The surface this minibinder covers, on a bacterial PIN domain-containing protein, is made mostly of helices and adjoining loops, where charged side chains mix with hydrophobic ones.

Target sequence: MKVLLDTHLIIWAAEDDNALPQEAREIIQELDNTLYFSVASIWEIVIKSTLGRDDFQIDARVLRRNLRDSGYEELSIEAPHAFEIERLPLLHKDPFDRILLGQSIVEGIVLLTHDDHIRQYDFAPIRYV

Starting binder: SREYLYQKAKEIYRGMILYAENSKESESKRKNALATYARAALAYADDPDLIKKIKETYRSLIQ

Modelled complex:
């Protein structure tokens, strides 16, 4: 299957962090799955690292290179993804998570997430892990 | 070039085998490392025989 990992999941996967859920590890370990990350997640990481600070020390350039070298596909943001946001109920207001939902819906790619707020979008192709 | 990609894929594939032979990490960390090697090698692999070999070896190593 095709999966888009949210921002936390790509960070935990790249760092081999114990916080990465076991089901997410199994999905990543299945070579028949196509793994995606969004440019929106890269943008979020740049913003958070630029603002400083509460334990956010990730080089977005290094992360992106490592994900691509590990066979993750990069998903660009296109206008249809942004237009899809207009149809999302205001259950969750984080603009980065909302564009990930828009990309998931438009592209037909399952959004993999550990975030309870995102799972409220029951019409979207979400895999909660 | 295609020859560069082929040699790069083989280099990573050999690295996967060496890691599996020499690793003393936990089973969880071992499986994560092997998956990373396999996906990295497949990202460069264009040859169908090499792709098959990478996948078969990976599946054997993670059992």
């Amino acid at each position: 299957m095709k999966v888009l990992l949210d921002t936390h999941l790509i960070i935990w996967a790249a760092e081999d962090d114990n916080a990465l859920p076991q089901e997410a590890r199994e999905i990543i370990q299945e070579l028949d799955n196509t793994l995606y990350f969004s440019v929106a997640s890269i943008w979020e990481i740049v913003i958070k690292s630029t603002l400083g600070r509460d334990d956010f020390q990730i080089d977005a350039r290094v992360l992106r290179r490592n994900l691509r070298d590990s066979g993750y596909e990069e998903l660009s943001i296109e206008a249809p993804h942004a237009f899809e946001i207009e149809r999302l109920p205001l259950l969750h207001k984080d603009p980065f998570d909302r564009i990930l939902l828009g990309q998931s819906i438009v592209e037909g790619i399952v959004l993999l997430t550990h975030d309870d707020h995102i799972r409220q979008y029951d019409f979207a192709p979400i895999r909660y892990v | 070039s295609r020859e560069y990609l082929y040699q790069k894929a083989k280099e990573i594939y050999r690295g996967m085998i060496l890691y599996a032979e020499n690793s003393k990490e936990s089973e969880s960390k071992r499986k994560n490392a092997l998956a990373t090697y396999a996906r990295a090698a497949l990202a460069y692999a264009d040859d169908p025989d090499l792709i098959k070999k990478i996948k078969e070896t990976y599946r054997s190593l993670i059992q």

All structures and binding effects here come from computation, with nothing measured. Each round is compared with the working design, the best one so far.

Q: Round 1 makes the replacement K29Q in binder helix 2, where the lysine forms a salt bridge with target D16. Tell me plainly, does it help or harm predicted binding?

A: Neither, really. The glutamine only grazes D16, which suggests that this salt bridge adds little. The start remains the working design.

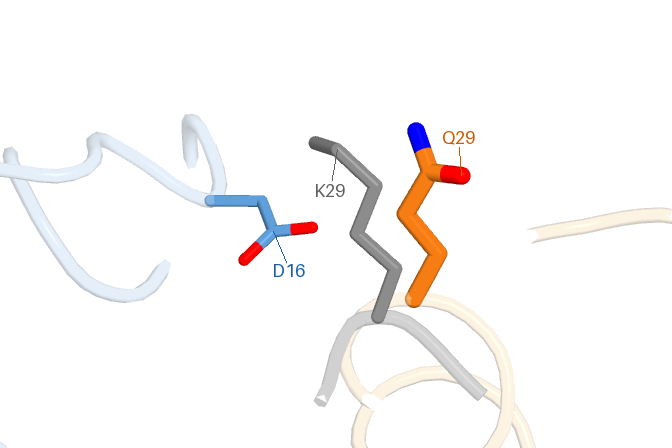
K29Q is shown beside target D16, with the old side chain gray, the new one orange and target residues blue. Here and below, any dashes link polar atoms that lie close in one sampled model; the text counts only contacts that most of the models share.

Q: Round 2 tries R39Q. This helix 2 arginine hydrogen-bonds to the backbone of target I28, E30 and N33 and rests against L31 and L35. Going by the prediction, would I regret ordering it?

A: Probably; predicted binding gets far worse, and R39 stays. The variant has no reliable bound position. Glutamine is shorter and uncharged, and likely cannot engage several backbone carbonyls at once as arginine can.

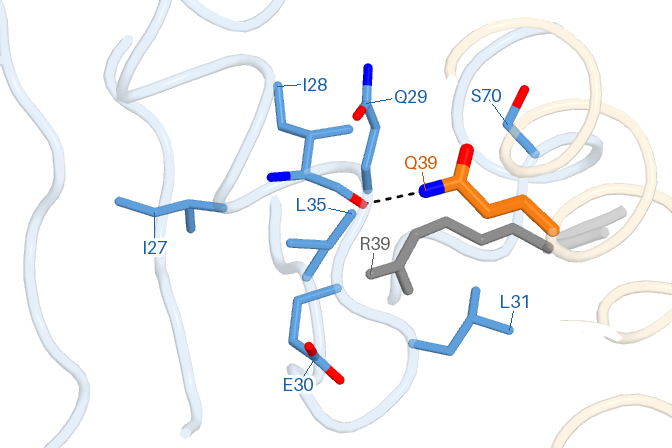
R39Q is shown with target residues including I28, E30, L31 and L35.

Q: Round 3 pairs A40Q with Y58L. Binder A40, in helix 2, grazes target D69 and S70, while Y58, in helix 3, hydrogen-bonds to the backbone of target Q29 and lies against L31. Could you tell me whether predicted affinity is lost or gained?

A: It is lost in the prediction, and neither replacement is kept. No dependable bound arrangement emerges. Losing the tyrosine's contacts is a plausible cause, but this round cannot separate the two changes.

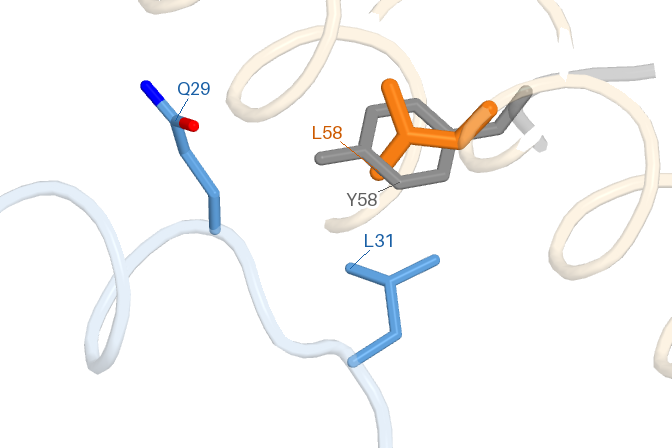
Y58L is shown with target Q29 and L31.

Q: Round 4 makes I17V in binder helix 1, at a position with no lasting target contact. Does it help or harm modelled binding?

A: Neither, so I17 stays. Valine has no lasting contact either, and losing one carbon away from the interface seems to matter little.

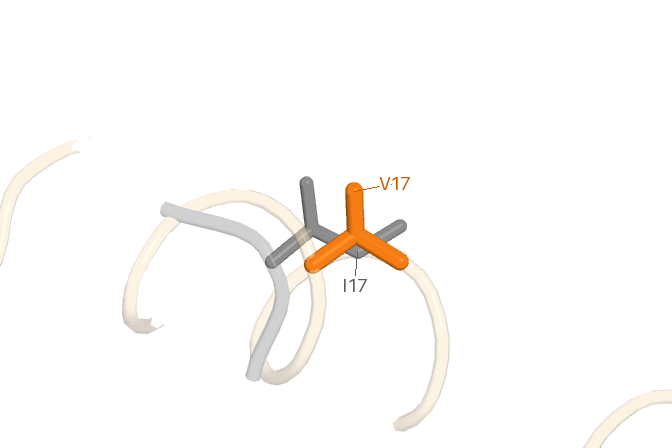
I17V is shown with no target residue near enough to draw.

Q: Round 5 tries K31R in helix 2, where the lysine just brushes target Q29. Should I expect to regret ordering it?

A: Not really; predicted binding is about unchanged. Arginine brushes the same residue, so one long, positive side chain apparently serves as well as the other. K31 is retained.

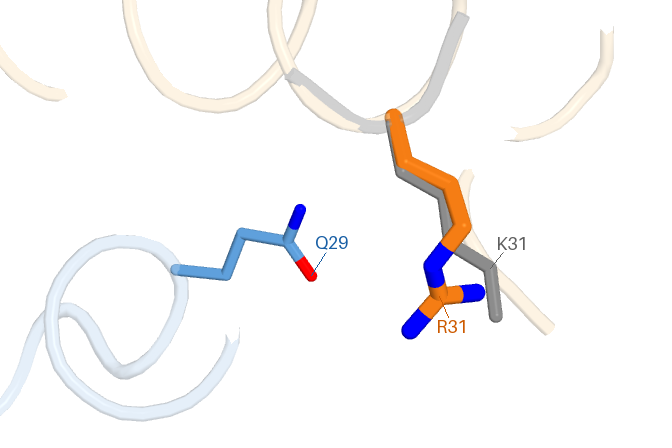
K31R is shown beside target Q29.

Q: Round 6 makes A40R, replacing the alanine that lightly touches target D69 and S70. Does the variant lose or gain computed affinity?

A: Neither gain nor loss is predicted, and A40 stays. Arginine rests against target S70 and hydrogen-bonds to it, while binder K29 loses its salt bridge with target D16. The new contact may be too exposed to water to add much.

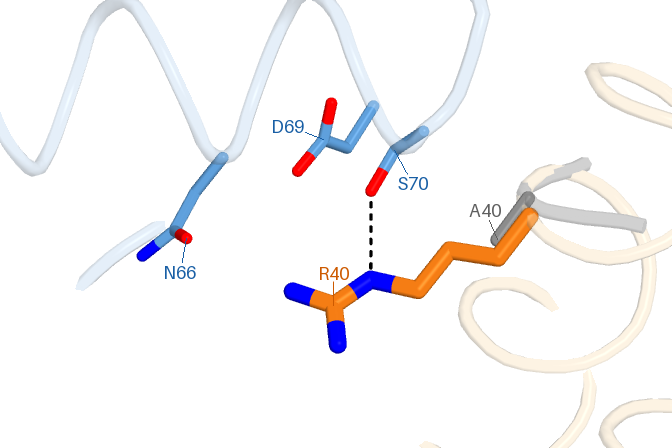
A40R is shown with target N66, D69 and S70.

Q: Round 7 tries R39V, replacing the arginine that bonds to the target backbone at I28, E30 and N33. Plainly, is that expected to help or harm?

A: It harms predicted binding greatly and is dropped. The binder cannot be placed on the target with confidence. Valine is short and has no side-chain hydrogen-bond donor, so hydrophobic character alone appears to be no substitute here.

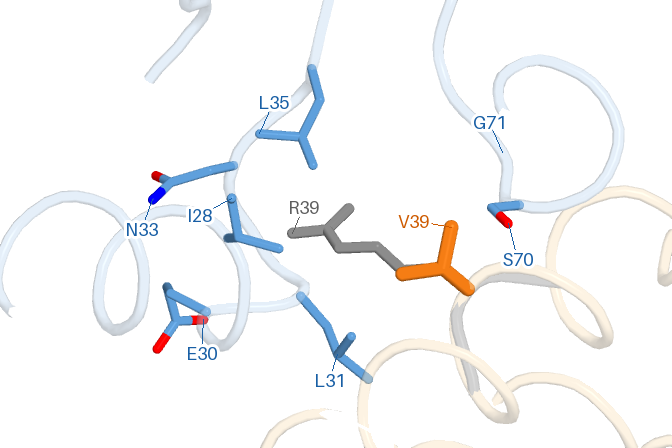
R39V is laid onto the earlier design's pose, near target I28, E30, L31 and N33.

Q: Round 8 combines S28K and R59Y. Binder S28, in helix 2, grazes target R25, and R59, in helix 3, forms a salt bridge with target D32. Is this an order I'd be likely to regret?

A: No, it improves predicted binding, and both replacements enter the working design. The tyrosine hydrogen-bonds to target E30 and the backbone of L31, and leans against L31. The lysine lies along target R25, despite their like charges. The ring's mix of polar and hydrophobic contacts may outweigh the lost salt bridge, but neither replacement can be credited alone.

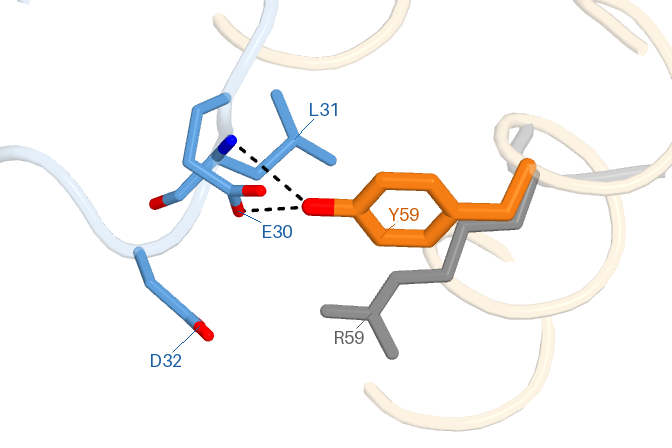
R59Y is shown with target E30, L31 and D32.

Q: Round 9 makes Y58L by itself, replacing the tyrosine that bonds to the backbone of target Q29 and covers L31. Could you say whether predicted affinity falls or rises?

A: Predicted affinity falls sharply, so Y58 stays. No trustworthy bound position is found. Leucine is hydrophobic but lacks both ring and hydroxyl, and one or both probably help hold this stretch of the target.

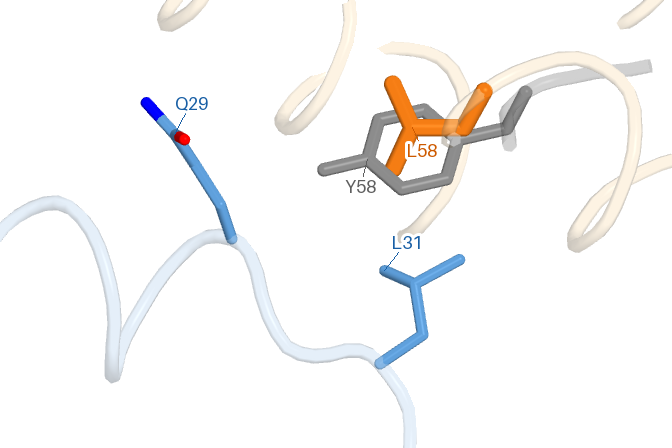
Y58L is shown next to target Q29 and L31.

Q: Round 10 tries A43M in helix 2, where the alanine scarcely reaches target D69 and G71. Does it help or harm computed binding?

A: It helps in the model, and M43 joins the working design. Methionine settles against target R68, D69 and G71. Its long, flexible side chain likely fills space that alanine leaves open where a target helix turns into a loop.

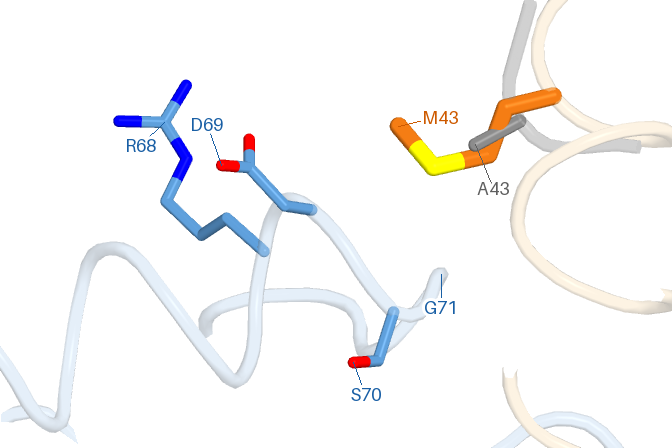
A43M is shown with target R68, D69, S70 and G71.

Q: Round 11 makes A40L, at the alanine skimming target D69 and S70. Would the predictions have me regret ordering it?

A: Probably; modelled binding gets much worse, and A40 is kept. Leucine presses against target D69, binder M43 loses its contact with that residue, and binder T36 now meets target S70. Size alone is an unlikely explanation, since arginine is tolerated in round 6, before M43 is present. A branched hydrophobic group may suit the aspartate poorly or compete with the methionine.

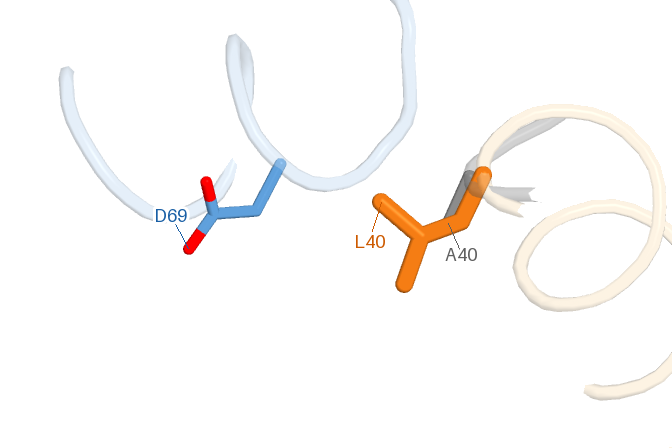
A40L is shown beside target D69.

Q: Round 12 tries K31H. In the working design, this lysine now lies against target Q29. Is affinity predicted to be lost or gained?

A: A loss is predicted, so K31 stays. Histidine hardly reaches target Q29, although binder T36 gains contact with target S70 and binder K55 forms a salt bridge with target D32. Given that arginine is tolerated, length or positive charge may be what matters here.

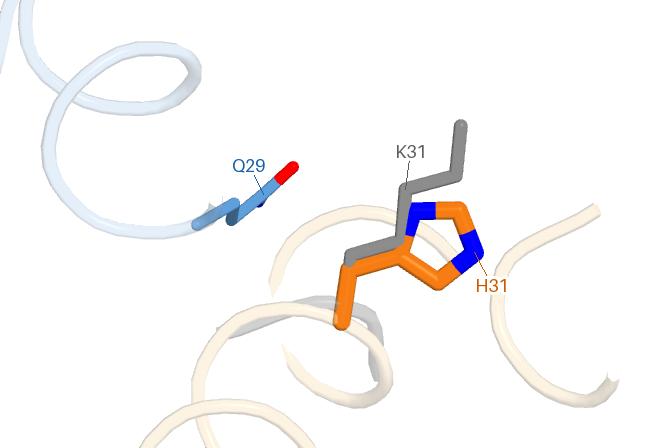
K31H is shown beside target Q29.

Q: Round 13 makes N32F in helix 2, where the asparagine touches and hydrogen-bonds to target D16. Tell me plainly, does predicted binding benefit or suffer?

A: Predicted binding benefits greatly, and F32 enters the working design. Phenylalanine nestles among target A13, D16, L20, R25 and I28, while its backbone hydrogen-bonds to target Q29. The ring probably buries a hydrophobic patch that the small, polar asparagine leaves unused.

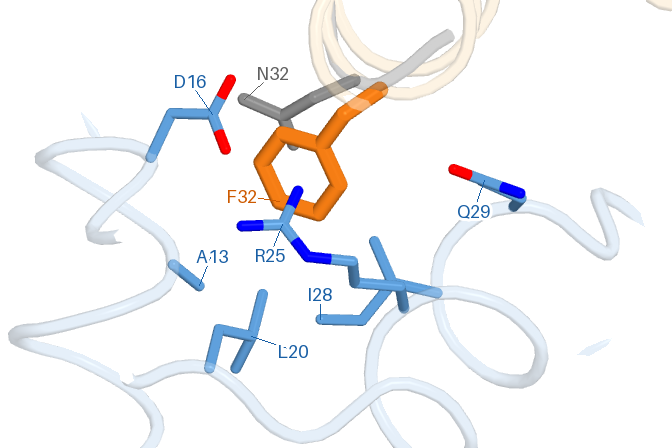
N32F is shown with target A13, D16, L20, R25, I28 and Q29.

Q: Round 14 pairs K29M with K55E. Binder K29 now hydrogen-bonds to the backbone of target D16, and K55, in helix 3, brushes target L31 and D32. Should I expect to regret this order?

A: Probably; computed binding is far worse, and both lysines stay. Methionine only skims target D16 and N18, and glutamate only skims L31. The lost hydrogen bond may matter, as may a negative charge near acidic target D32, but the two effects cannot be untangled.

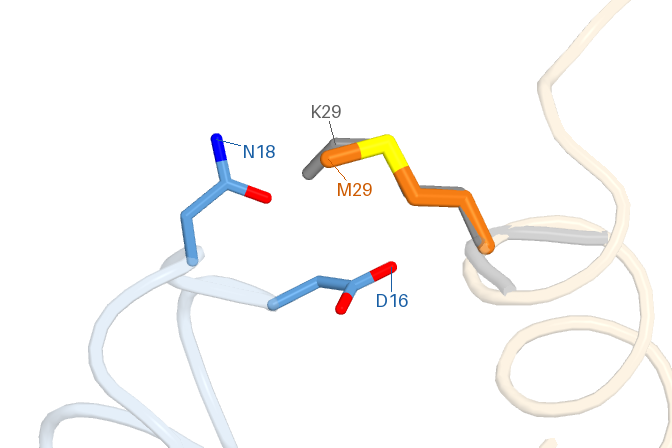
K29M is shown with target D16 and N18.

Q: Round 15 tries R39E, at the arginine that grips the target backbone and lies against L31 and L35. Would you tell me whether it loses or gains modelled affinity?

A: It loses a great deal in the model and is set aside. There is no convincing bound arrangement. Glutamate offers acceptors where the target's carbonyls need donors. Together with glutamine and valine, it suggests a need for arginine's reach and multiple donors.

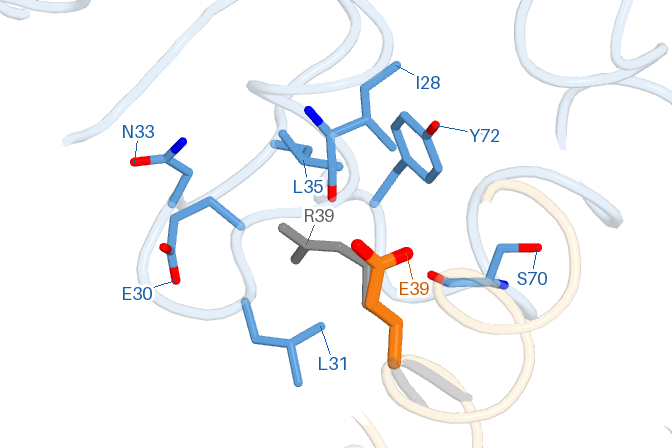
R39E is laid onto the earlier design's pose, near target I28, E30, N33 and L35.

Q: Round 16 makes F32L, replacing the ring that sits among target A13, D16, L20, R25 and I28. Does that help or harm predicted binding?

A: Neither, really, and F32 stays. Leucine keeps contact with target D16, L20 and I28, and binder K29 now rests against D16. Covering the leucine and isoleucine of this patch seems more important than being aromatic.

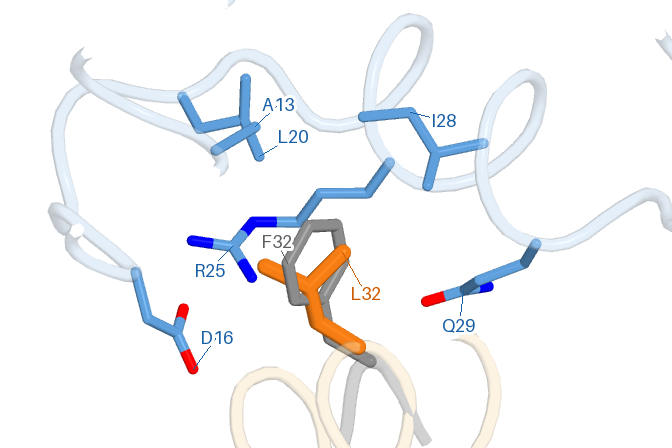
F32L is shown with target residues including D16, L20 and I28.

Q: Round 17 combines F32Y and A40R. The phenylalanine covers the patch around target L20 and I28, and the alanine grazes target D69 and S70. On the predictions, would I regret ordering it?

A: Probably; expected binding gets worse, and neither replacement is kept. Tyrosine hydrogen-bonds to the backbone of target A13 and touches A13, D16, L20 and I28, but the contacts with target R25 and Q29 are gone. Arginine hardly meets D69 and S70, and binder K29 gains a salt bridge with target D16. The hydroxyl may shift the ring, or arginine may fit less well with M43 present; either could be responsible.

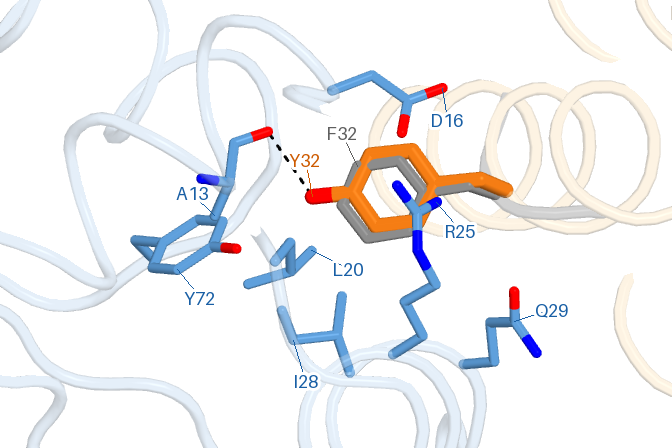
F32Y is shown with target residues including A13, D16, L20 and I28.

The best design overall comes from round 13. It carries S28K, N32F, A43M and R59Y, and is predicted to bind far better than the start.

Final binder: SREYLYQKAKEIYRGMILYAENSKESEKKRKFALATYARAALMYADDPDLIKKIKETYYSLIQ

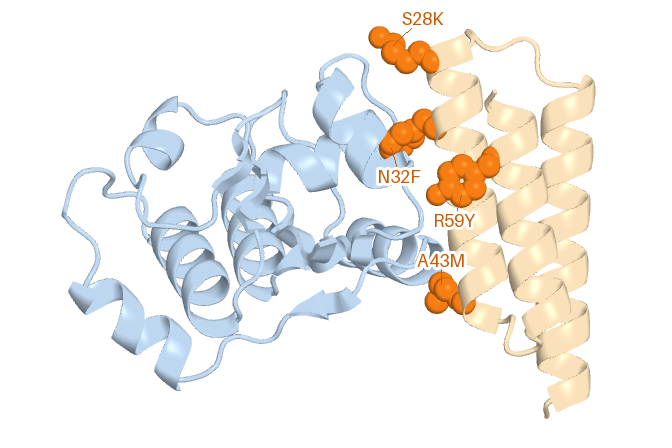
The final complex is shown with the target pale blue, the binder pale orange and side chains that differ from the start as orange spheres.

The predictions favor a binder that holds the target's I28 to N33 stretch from helices 2 and 3. Binder position 39 calls for arginine, which bonds to that backbone, and position 58 for tyrosine, which adds a hydrogen bond and covers target L31. Binder position 32 does best with a hydrophobic side chain, phenylalanine or leucine, over target L20 and I28, and methionine at 43 extends the interface to target R68, D69 and G71. Binder K28 and Y59 are favored as a pair, and lysine or arginine suits position 31.

The predictions argue against glutamine, valine or glutamate at binder position 39, leucine at 40 or 58, and histidine at 31. They also disfavor K29M with K55E, and F32Y with A40R, so the safer choice is to keep both lysines and the small alanine at 40.